Side-chain swaps in a nanobody designed against ribosomal protein uS10

The target was bacterial small ribosomal subunit protein uS10, possibly a single domain of it: MAKQEKQPKSARQKIRIRLKGYDQRLLDRSTGDIVETAKRTGAAIAGPIPLPTSCEKFTVLRSPNIDRKSREQFEIRTHRRLIDILNPTSKTIDALKTLTLPAGVDIKIKA

The starting binder was a 126-residue nanobody (VHH): QVQLVESGGGLVQAGGSLRLSCAASGRTSSLFTMGWFRQAQGKEREFVATIILEYGSTYYTNSVKGRFTISRDDATNTVYLQMNSLKPEDTAIYYCAAAKEISLNPSRWLKSMDYWGQGTQVTVSS

Predicted structure:
């Protein structure tokens, strides 16, 4: 019947939000803010789901000298969460734009 | 993958208007956002405007709010930047860009773009 449906194959009925940060408490607080915001705009939520933590290791020399005991090894752990927002509207996107995000949390959105 | 072709740049007097176009081709169904960045001579490339393709939400840098309008033609995968009340400080190479995802932090938008056009020169004379 409506063969000229204006639905592209993109995931326009779902947006996927990936959160990452170094502080799990800030990350989970930001996750909650996003869920609350989506619900206020009438969208449904799937998740939040914890994703595997990534770990980057590096060695830093504290001095240009050859003292091997001046080496330090550091790890950076990046925690991740996934939220799917179902049936979002432009209202939902605009509300997410106005969210105040703490430093150290990066939030990415894709369709 | 995705190719972006800008057009519409040129020379214009202060107070004038230009409309830039960016046509996207290739695997465009994966794109979440398209937008415009600009780079003046001797300066870093900076964000100008973006649009969330399927939702129509728009974002502008403060210096262009009220003067520039980003819009999309859904039928042709083309994004436009209508630039009104142009000033000499708007002189720059304007780049179309597109991404499969976008950060909510605007300071990260430049580095998150997946595809770039070749740029079109806009020169605003005083």
């Amino acid at each position: 019947m409506a063969k000229q449906e204006k639905q592209p194959k993109s995931a326009r009925q779902k947006i996927r939000i990936r959160l990452k940060g170094y502080d799990q408490r800030l990350l989970d607080r930001s996750t909650g803010d996003i869920v609350e915001t989506a619900k206020r705009t009438g969208a449904a939520i799937a998740g939040p789901i914890p994703l595997p933590t990534s770990c980057e290791k590096f060695t830093v020399l504290r001095s240009p000298n050859i003292d091997r005991k001046s080496r330090e090894q550091f790890e950076i752990r990046t925690h991740r969460r996934l939220i799917d927002i179902l049936n979002p509207t432009s209202k939902t996107i605009d509300a997410l734009k106005t969210l105040t995000l703490p430093a150290g949390v990066d939030i990415k959105i894709k369709a | 993958q995705v190719q972006l072709v800008e057009s519409g740049g040129g020379l214009v007097q202060a107070g004038g208007s230009l409309r830039l176009s960016c046509a996207a081709s290739g695997r465009t169904s994966s794109l979440f956002t398209m937008g415009w960045f600009r780079q003046a001579q001797g300066k870093e490339r900076e964000f100008v405007a973006t649009i969330i393709l399927e939702y129509g939400s728009t974002y502008y840098t403060n210096s262009v709010k009220g003067r520039f309008t980003i819009s999309r033609d859904d039928a042709t995968n083309t994004v436009y930047l209508q630039m009104n009340s142009l000033k000499p400080e708007d002189t720059a190479i304007y780049y179309c860009a597109a991404a499969k995802e976008i950060s909510l932090n605007p300071s990260r938008w430049l580095k998150s773009m997946d595809y770039w056009g070749q740029g079109t020169q806009v020169t605003v004379s005083s």

The site on the target combined strand residues, mainly I15, R18 and D106 through K110, with a helix running from S90 to K97 and the adjoining loops. The binder's CDR3 made backbone hydrogen bonds along the D106 to K110 strand, CDR2 faced the helix, and F32 of CDR1 lay against the end of the target chain. Residues are numbered sequentially along each chain, not by an antibody scheme. All complexes were modeled, so the structures and binding outcomes described here are predictions rather than measurements.

Step 1 made the swaps F32W in CDR1 and L104I in CDR3, and was far inferior by the score to the starting design. F32 had rested on the target's I109, K110 and A111. L104 had nestled among the target's L96, L101, I107 and I109, with its backbone hydrogen-bonded to I107. The variant could not be placed reliably on the target. A larger ring or a branch nearer the backbone might each have spoiled the fit.

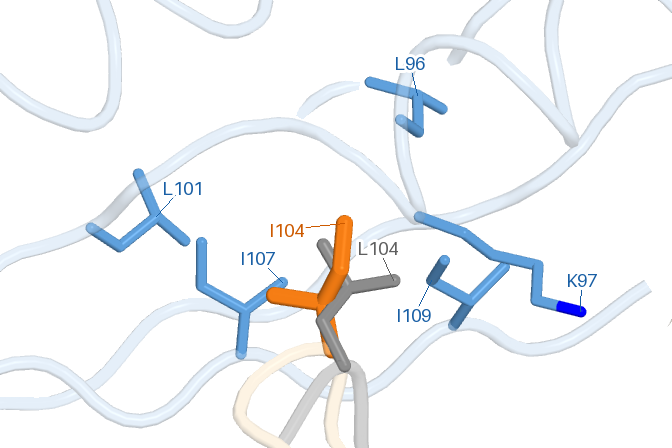
L104I near the target's L96, L101, I107 and I109, with the old side chain gray, the new one orange and target residues blue. Each close-up shows one of several predicted models, with close polar atoms joined by dashes; a bond that most other predictions lack is treated as absent in the text.

Step 2 tried F32Y alone, which also scored as far inferior to the start. Tyrosine added only a hydroxyl to the ring that had touched the target's I109, K110 and A111, yet no dependable binding mode emerged. This suggested that the spot had little room for an extra atom, or no partner for a polar one.

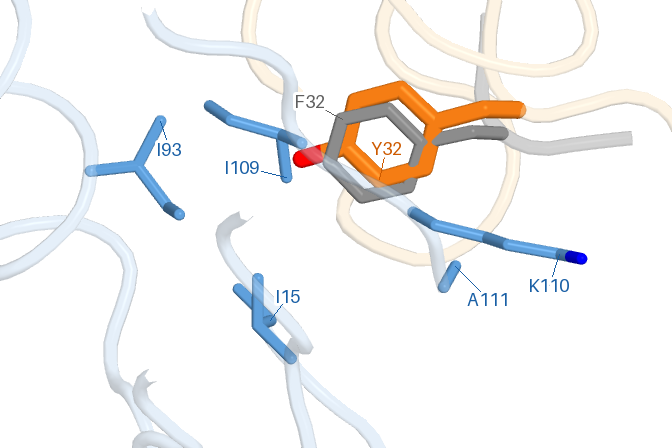
F32Y beside the target's I15, I93, I109, K110 and A111.

In step 3, F32Y was combined with Y55F in CDR2, and the score rated the pair far inferior to the start. Y55 had lain across the target's I15, P88, T89, S90 and I93. The variant's placement was uncertain, but F32Y had done as much by itself, so the value of the Y55 hydroxyl remained unknown.

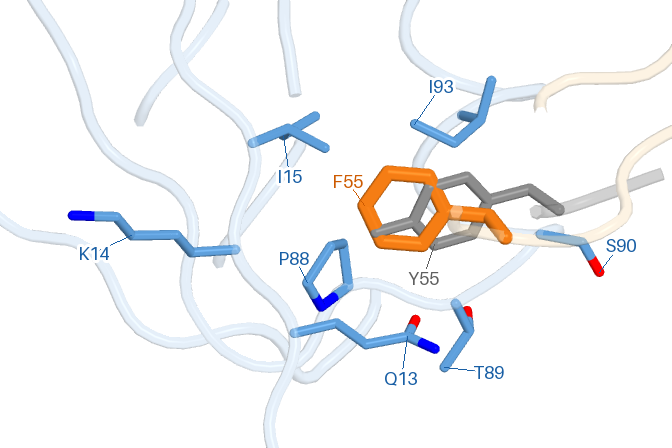
Y55F with the target's I15, P88, T89, S90 and I93.

Step 4 brought I52V in CDR2 and S103D in CDR3, giving a design superior by the score to the start. I52 had only grazed the target's I93, whereas the smaller valine settled against it. S103 had been in faint contact with the target's D106, I107 and K108, and the aspartate sat close to the like charge of D106, normally a liability. The binder's Y59 also lost its contact with the target's K97. Better seating on I93 may have outweighed these costs, though the swaps were not tested apart. Both were carried forward.

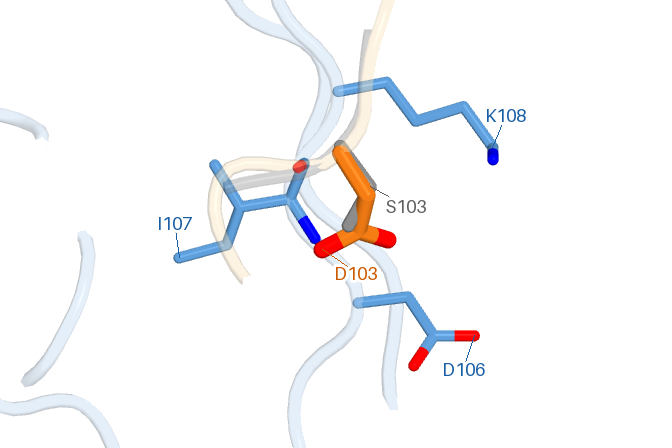
S103D next to the target's D106, I107 and K108.

With E101G and L104G, both in CDR3, step 5 was far inferior by the score to the best design so far. E101 had formed a salt bridge with the target's R18 and leaned on K108 and K110, while L104 had supplied nonpolar contact with the target's L96, I107 and I109. No convincing complex was found. Glycines removed both side chains and probably loosened a loop that had to align with a strand.

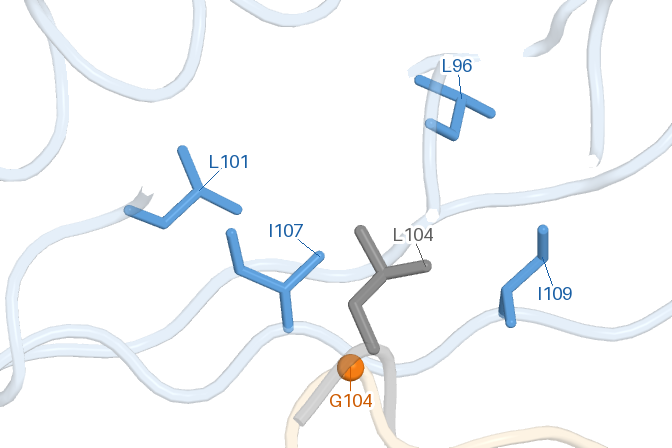
L104G, laid onto the earlier design's pose, with the target's L96, L101, I107 and I109.

Step 6 changed CDR2 with Y55H and S57D, and by the score the result was far inferior. Y55 had covered the target's I15, P88, T89 and I93, and S57 had touched I93 and hydrogen-bonded to D94. The variant had no well-defined position on the target. Histidine offered a smaller, more polar ring, and aspartate would have faced the negative charge of D94, so either could have been responsible.

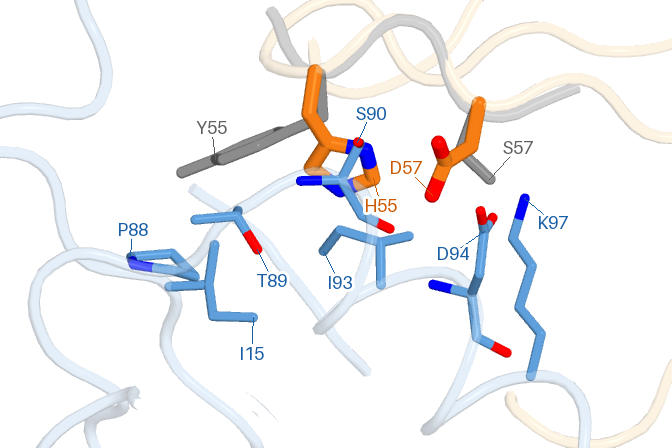
Y55H and S57D, laid onto the earlier design's pose, near the target's I15, P88, I93, D94 and K97.

Step 7, Y55M with L104M, proved far inferior by the score. M55 kept the tyrosine's contacts with the target's I15, P88, T89 and I93. M104 kept the leucine's contacts and backbone hydrogen bond, and also reached the target's L101. Elsewhere, the binder's E54 and Y59 picked up the target's Q13 and K97, respectively. These contacts did not explain the drop, although flexible methionines may have cost more to hold in place.

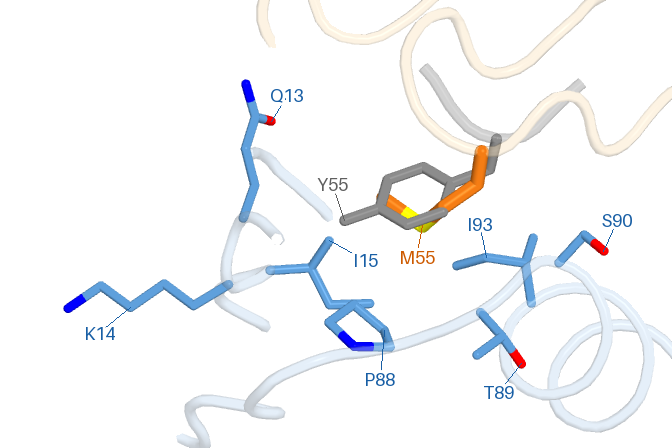
Y55M, one of the paired swaps, with the target's I15, P88, T89 and I93.

Step 8 took Y55M on its own and was inferior by the score to the best design so far. The methionine still met the target's P88, T89 and I93 but no longer reached I15. A thin chain apparently covered this patch less well than the broad tyrosine ring. The loss was smaller than in step 7, which implied that L104M had added a cost there.

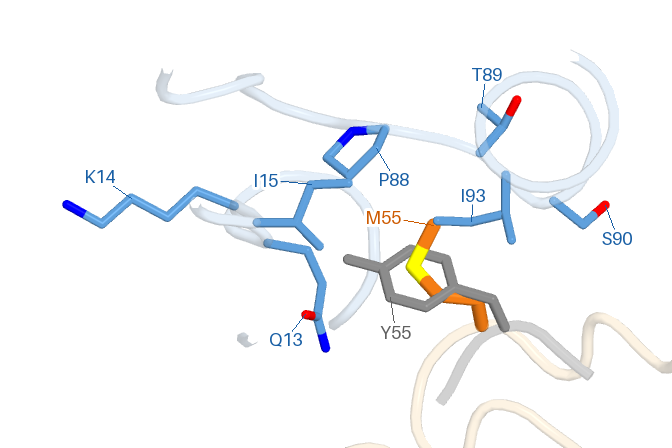
Y55M alone, near the target's I15, P88, T89 and I93.

For step 9, F32T and E101L, the score indicated a far inferior design, and the modeling did not settle on a complex. Threonine offered much less surface than phenylalanine to the target's I109, K110 and A111. Leucine could not replace the glutamate's salt bridge to the target's R18, and put a nonpolar group near K108 and K110. Both were plausible causes.

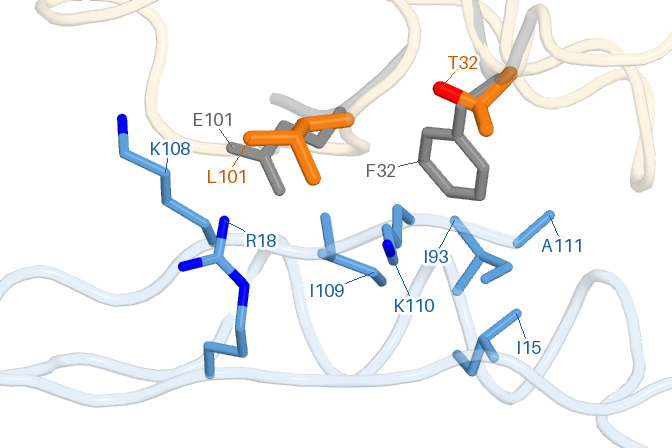
E101L and F32T, laid onto the earlier design's pose, with the target's R18, K108, I109, K110 and A111.

Step 10 paired F32I with I102L in CDR3 and came out far inferior by the score. I102 had touched the target's I109 and shared a backbone hydrogen bond with it, next to where F32 lay. Both swaps kept nonpolar character, yet the binder lacked a trustworthy placement. Shape therefore seemed to matter around I109, perhaps that of the flat ring at 32, but this step could not separate the swaps.

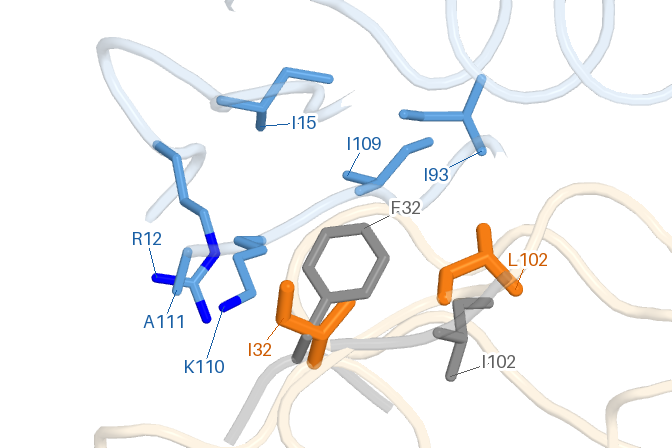
F32I and I102L near the target's I15, I93, I109, K110 and A111.

Step 11 introduced K100Y and I102Y in CDR3, and was superior by the score to the best design so far. Position 100 stayed marginal: lysine had brushed the target's K110, and tyrosine brushed I109 and K110. Y102 kept the contact and backbone hydrogen bond with the target's I109 and extended to K97 on the helix. The binder's F32 gained the target's I15 and its D103 gained K108, while its E101 lost K110. Spanning strand and helix may have helped, as may removing a positive charge near the target's lysines. Both swaps were kept.

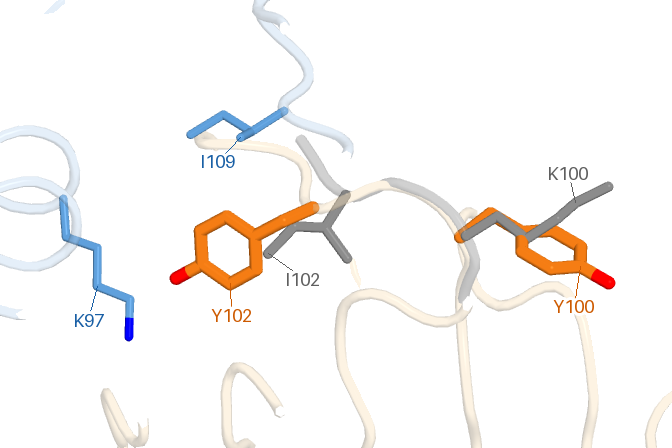
I102Y and K100Y, with the target's K97 and I109.

The swaps in step 12 were Y55T and D103H, which together were far inferior by the score to this updated design. No reliable complex was obtained. Threonine was probably too short to cover the tyrosine's patch, from the target's I15 to P88, T89, S90 and I93. Histidine removed the like charge beside the target's D106, but also a negative charge that had rested against K108.

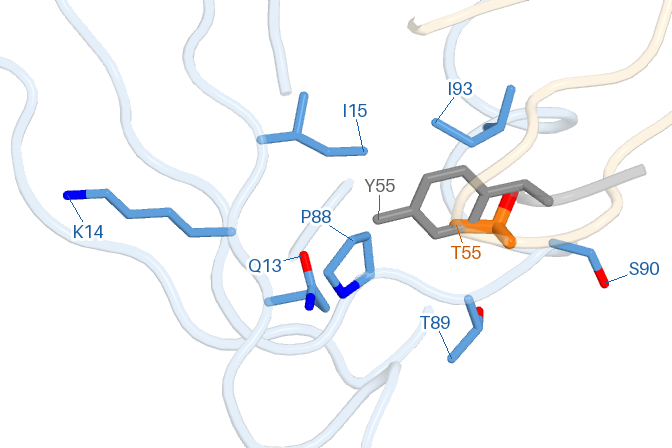
Y55T with the target's I15, P88, T89, S90 and I93.

Step 13, Y55G and Y102R, was far inferior by the score and left the binder's position unresolved. Glycine gave up all the side-chain contact that Y55 had made around the target's P88 and I93. Arginine put a positive charge where Y102 had lain against the target's K97 and I109, so repulsion from the lysine may have contributed.

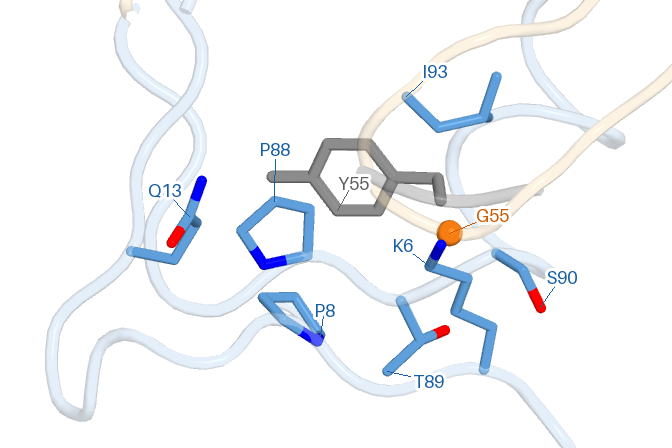
Y55G, laid onto the earlier design's pose, near the target's P88, T89, S90 and I93.

In step 14, Y55E and D103Q yielded a variant that the score judged far inferior. Glutamate brought a charge to the uncharged patch that Y55 had covered, including the target's I15, P88 and I93. Glutamine neutralized position 103, between the target's D106 and K108. With no credible arrangement of the complex, the loss could not be assigned, though it fitted a preference for a large, uncharged ring at 55.

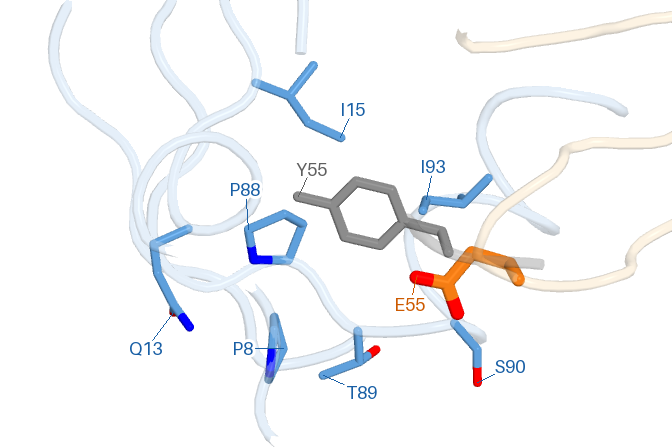
Y55E with the target's I15, P88, T89, S90 and I93.

Step 15 joined F32W to E54F in CDR2 and was far inferior by the score. E54 had held no consistent contact with the target, while F32 had been set against the target's I15, I109, K110 and A111. The variant could not be positioned with confidence. Crowding by the tryptophan was a likely cause, but an effect of the new ring at 54 could not be excluded.

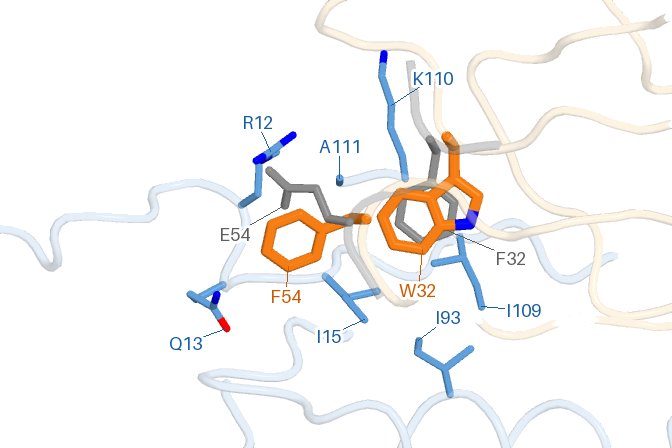
F32W and E54F near the target's Q13, I15, I109, K110 and A111.

Step 16 made the single swap S57G, and by the score it was far inferior. The serine had sat against the target's I93 and hydrogen-bonded to D94 and K97, whereas glycine only skimmed D94 and K97. The binder's T58 gained a backbone hydrogen bond to the target's K97, and its F32 lost I15. The new bond apparently did not make up for a small hydroxyl side chain anchoring CDR2 to the helix.

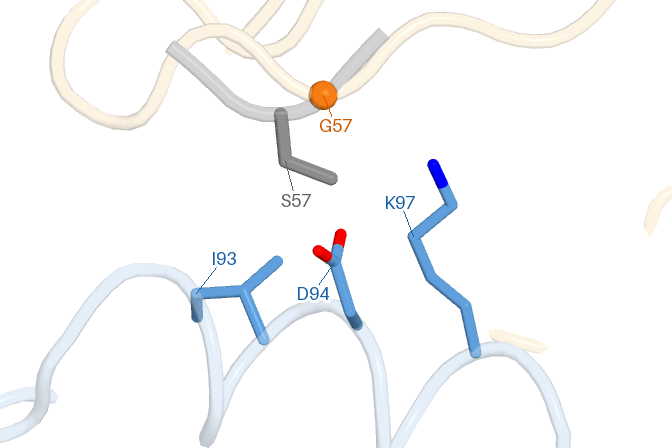
S57G beside the target's I93, D94 and K97.

With Y100N, step 17 was about level by the score with the best design so far, and the swap was not kept. Asparagine, like tyrosine, only just reached the target's I109 and K110, and the binder's E101 regained K110. The ring at 100 thus seemed to contribute little. The gain in step 11 more likely came from position 102 or from losing the lysine.

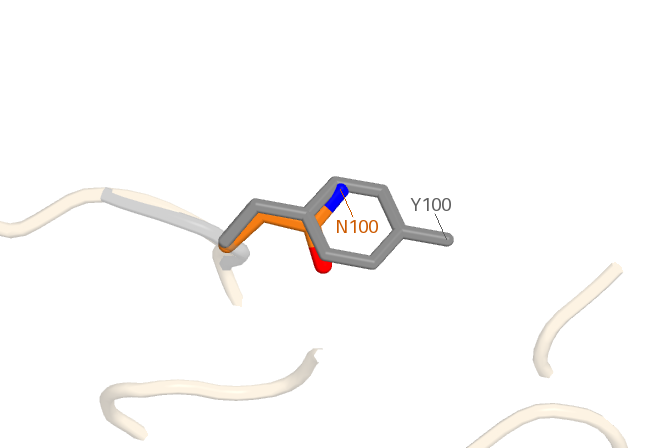
Y100N, with no target residue close enough to be drawn.

Step 18 tried Y102L, which the score placed as superior to the best design so far. Leucine retained the tyrosine's contacts with the target's K97 and I109, along with the backbone hydrogen bond to I109. Unchanged contacts did not account for the gain, although a compact nonpolar side chain may have fitted more easily between strand and helix. The swap was carried forward. It also pointed to F32I as the likelier problem in step 10, albeit in a different background.

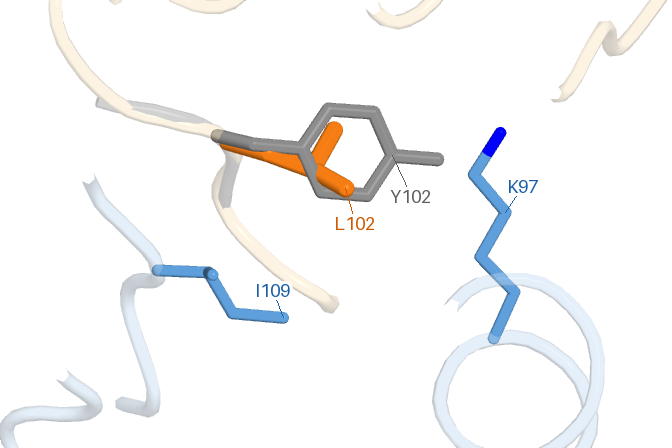
Y102L with the target's K97 and I109.

Step 19 applied F32W alone and was far inferior by the score to the leucine-bearing design. The phenylalanine had contacted the target's I15, I109, K110 and A111, and with tryptophan no reliable complex formed in the model. This swap was enough by itself for a large loss, presumably because the double ring did not fit.

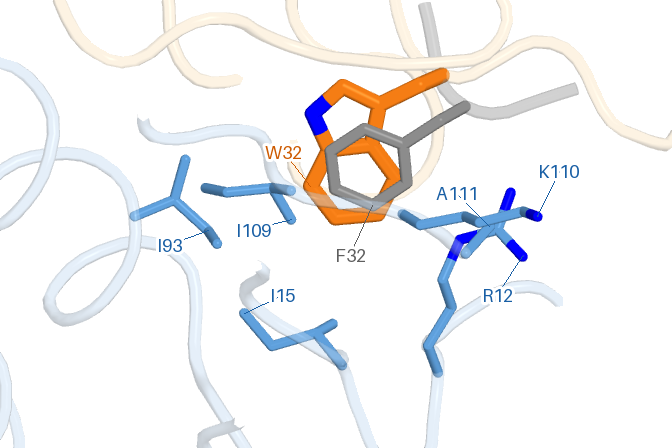
F32W with the target's I15, I93, I109, K110 and A111.

The best design overall was that of step 18, carrying I52V, K100Y, I102L and S103D. It was far superior by the score to the start and had a confidently predicted interface, which also included a contact between framework D74 and the target's K9.

Its sequence was: QVQLVESGGGLVQAGGSLRLSCAASGRTSSLFTMGWFRQAQGKEREFVATIVLEYGSTYYTNSVKGRFTISRDDATNTVYLQMNSLKPEDTAIYYCAAAYELDLNPSRWLKSMDYWGQGTQVTVSS

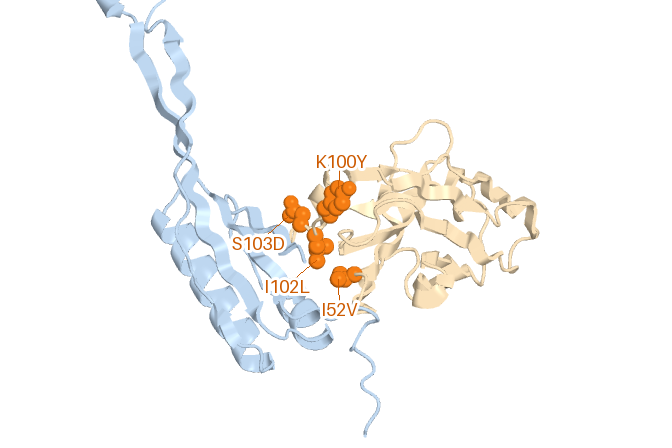
The whole final complex, with the target pale blue, the binder pale orange and side chains that differ from the start as orange spheres.

On this target, the predictions favored a CDR3 aligned with the strand, with backbone hydrogen bonds from binder positions 102 and 104 to the target's I109 and I107. Leucine was the best residue tried at 102, where it reached the target's K97 and I109. Leucine was also retained at 104, against the target's L101, I107 and I109, though its replacements were tested only in pairs. Salt bridges flanked this stretch, from the binder's E101 to the target's R18 and from the binder's R108 to the target's D106. Position 100 accepted tyrosine or asparagine about equally, and valine at 52 and aspartate at 103 were favored as a pair.

In CDR1 and CDR2, the predictions favored phenylalanine at 32 against the target's I15 and I109, tyrosine at 55 across P88 to I93, and serine at 57 to hydrogen-bond with the target's D94 and K97. The clearest things to avoid were tyrosine or tryptophan at 32, glycine at 57 and, with a smaller penalty, methionine at 55. Paired swaps also argued, less directly, against smaller residues at 32, small or charged ones at 55, a positive charge at 102 and loss of the acid at 101.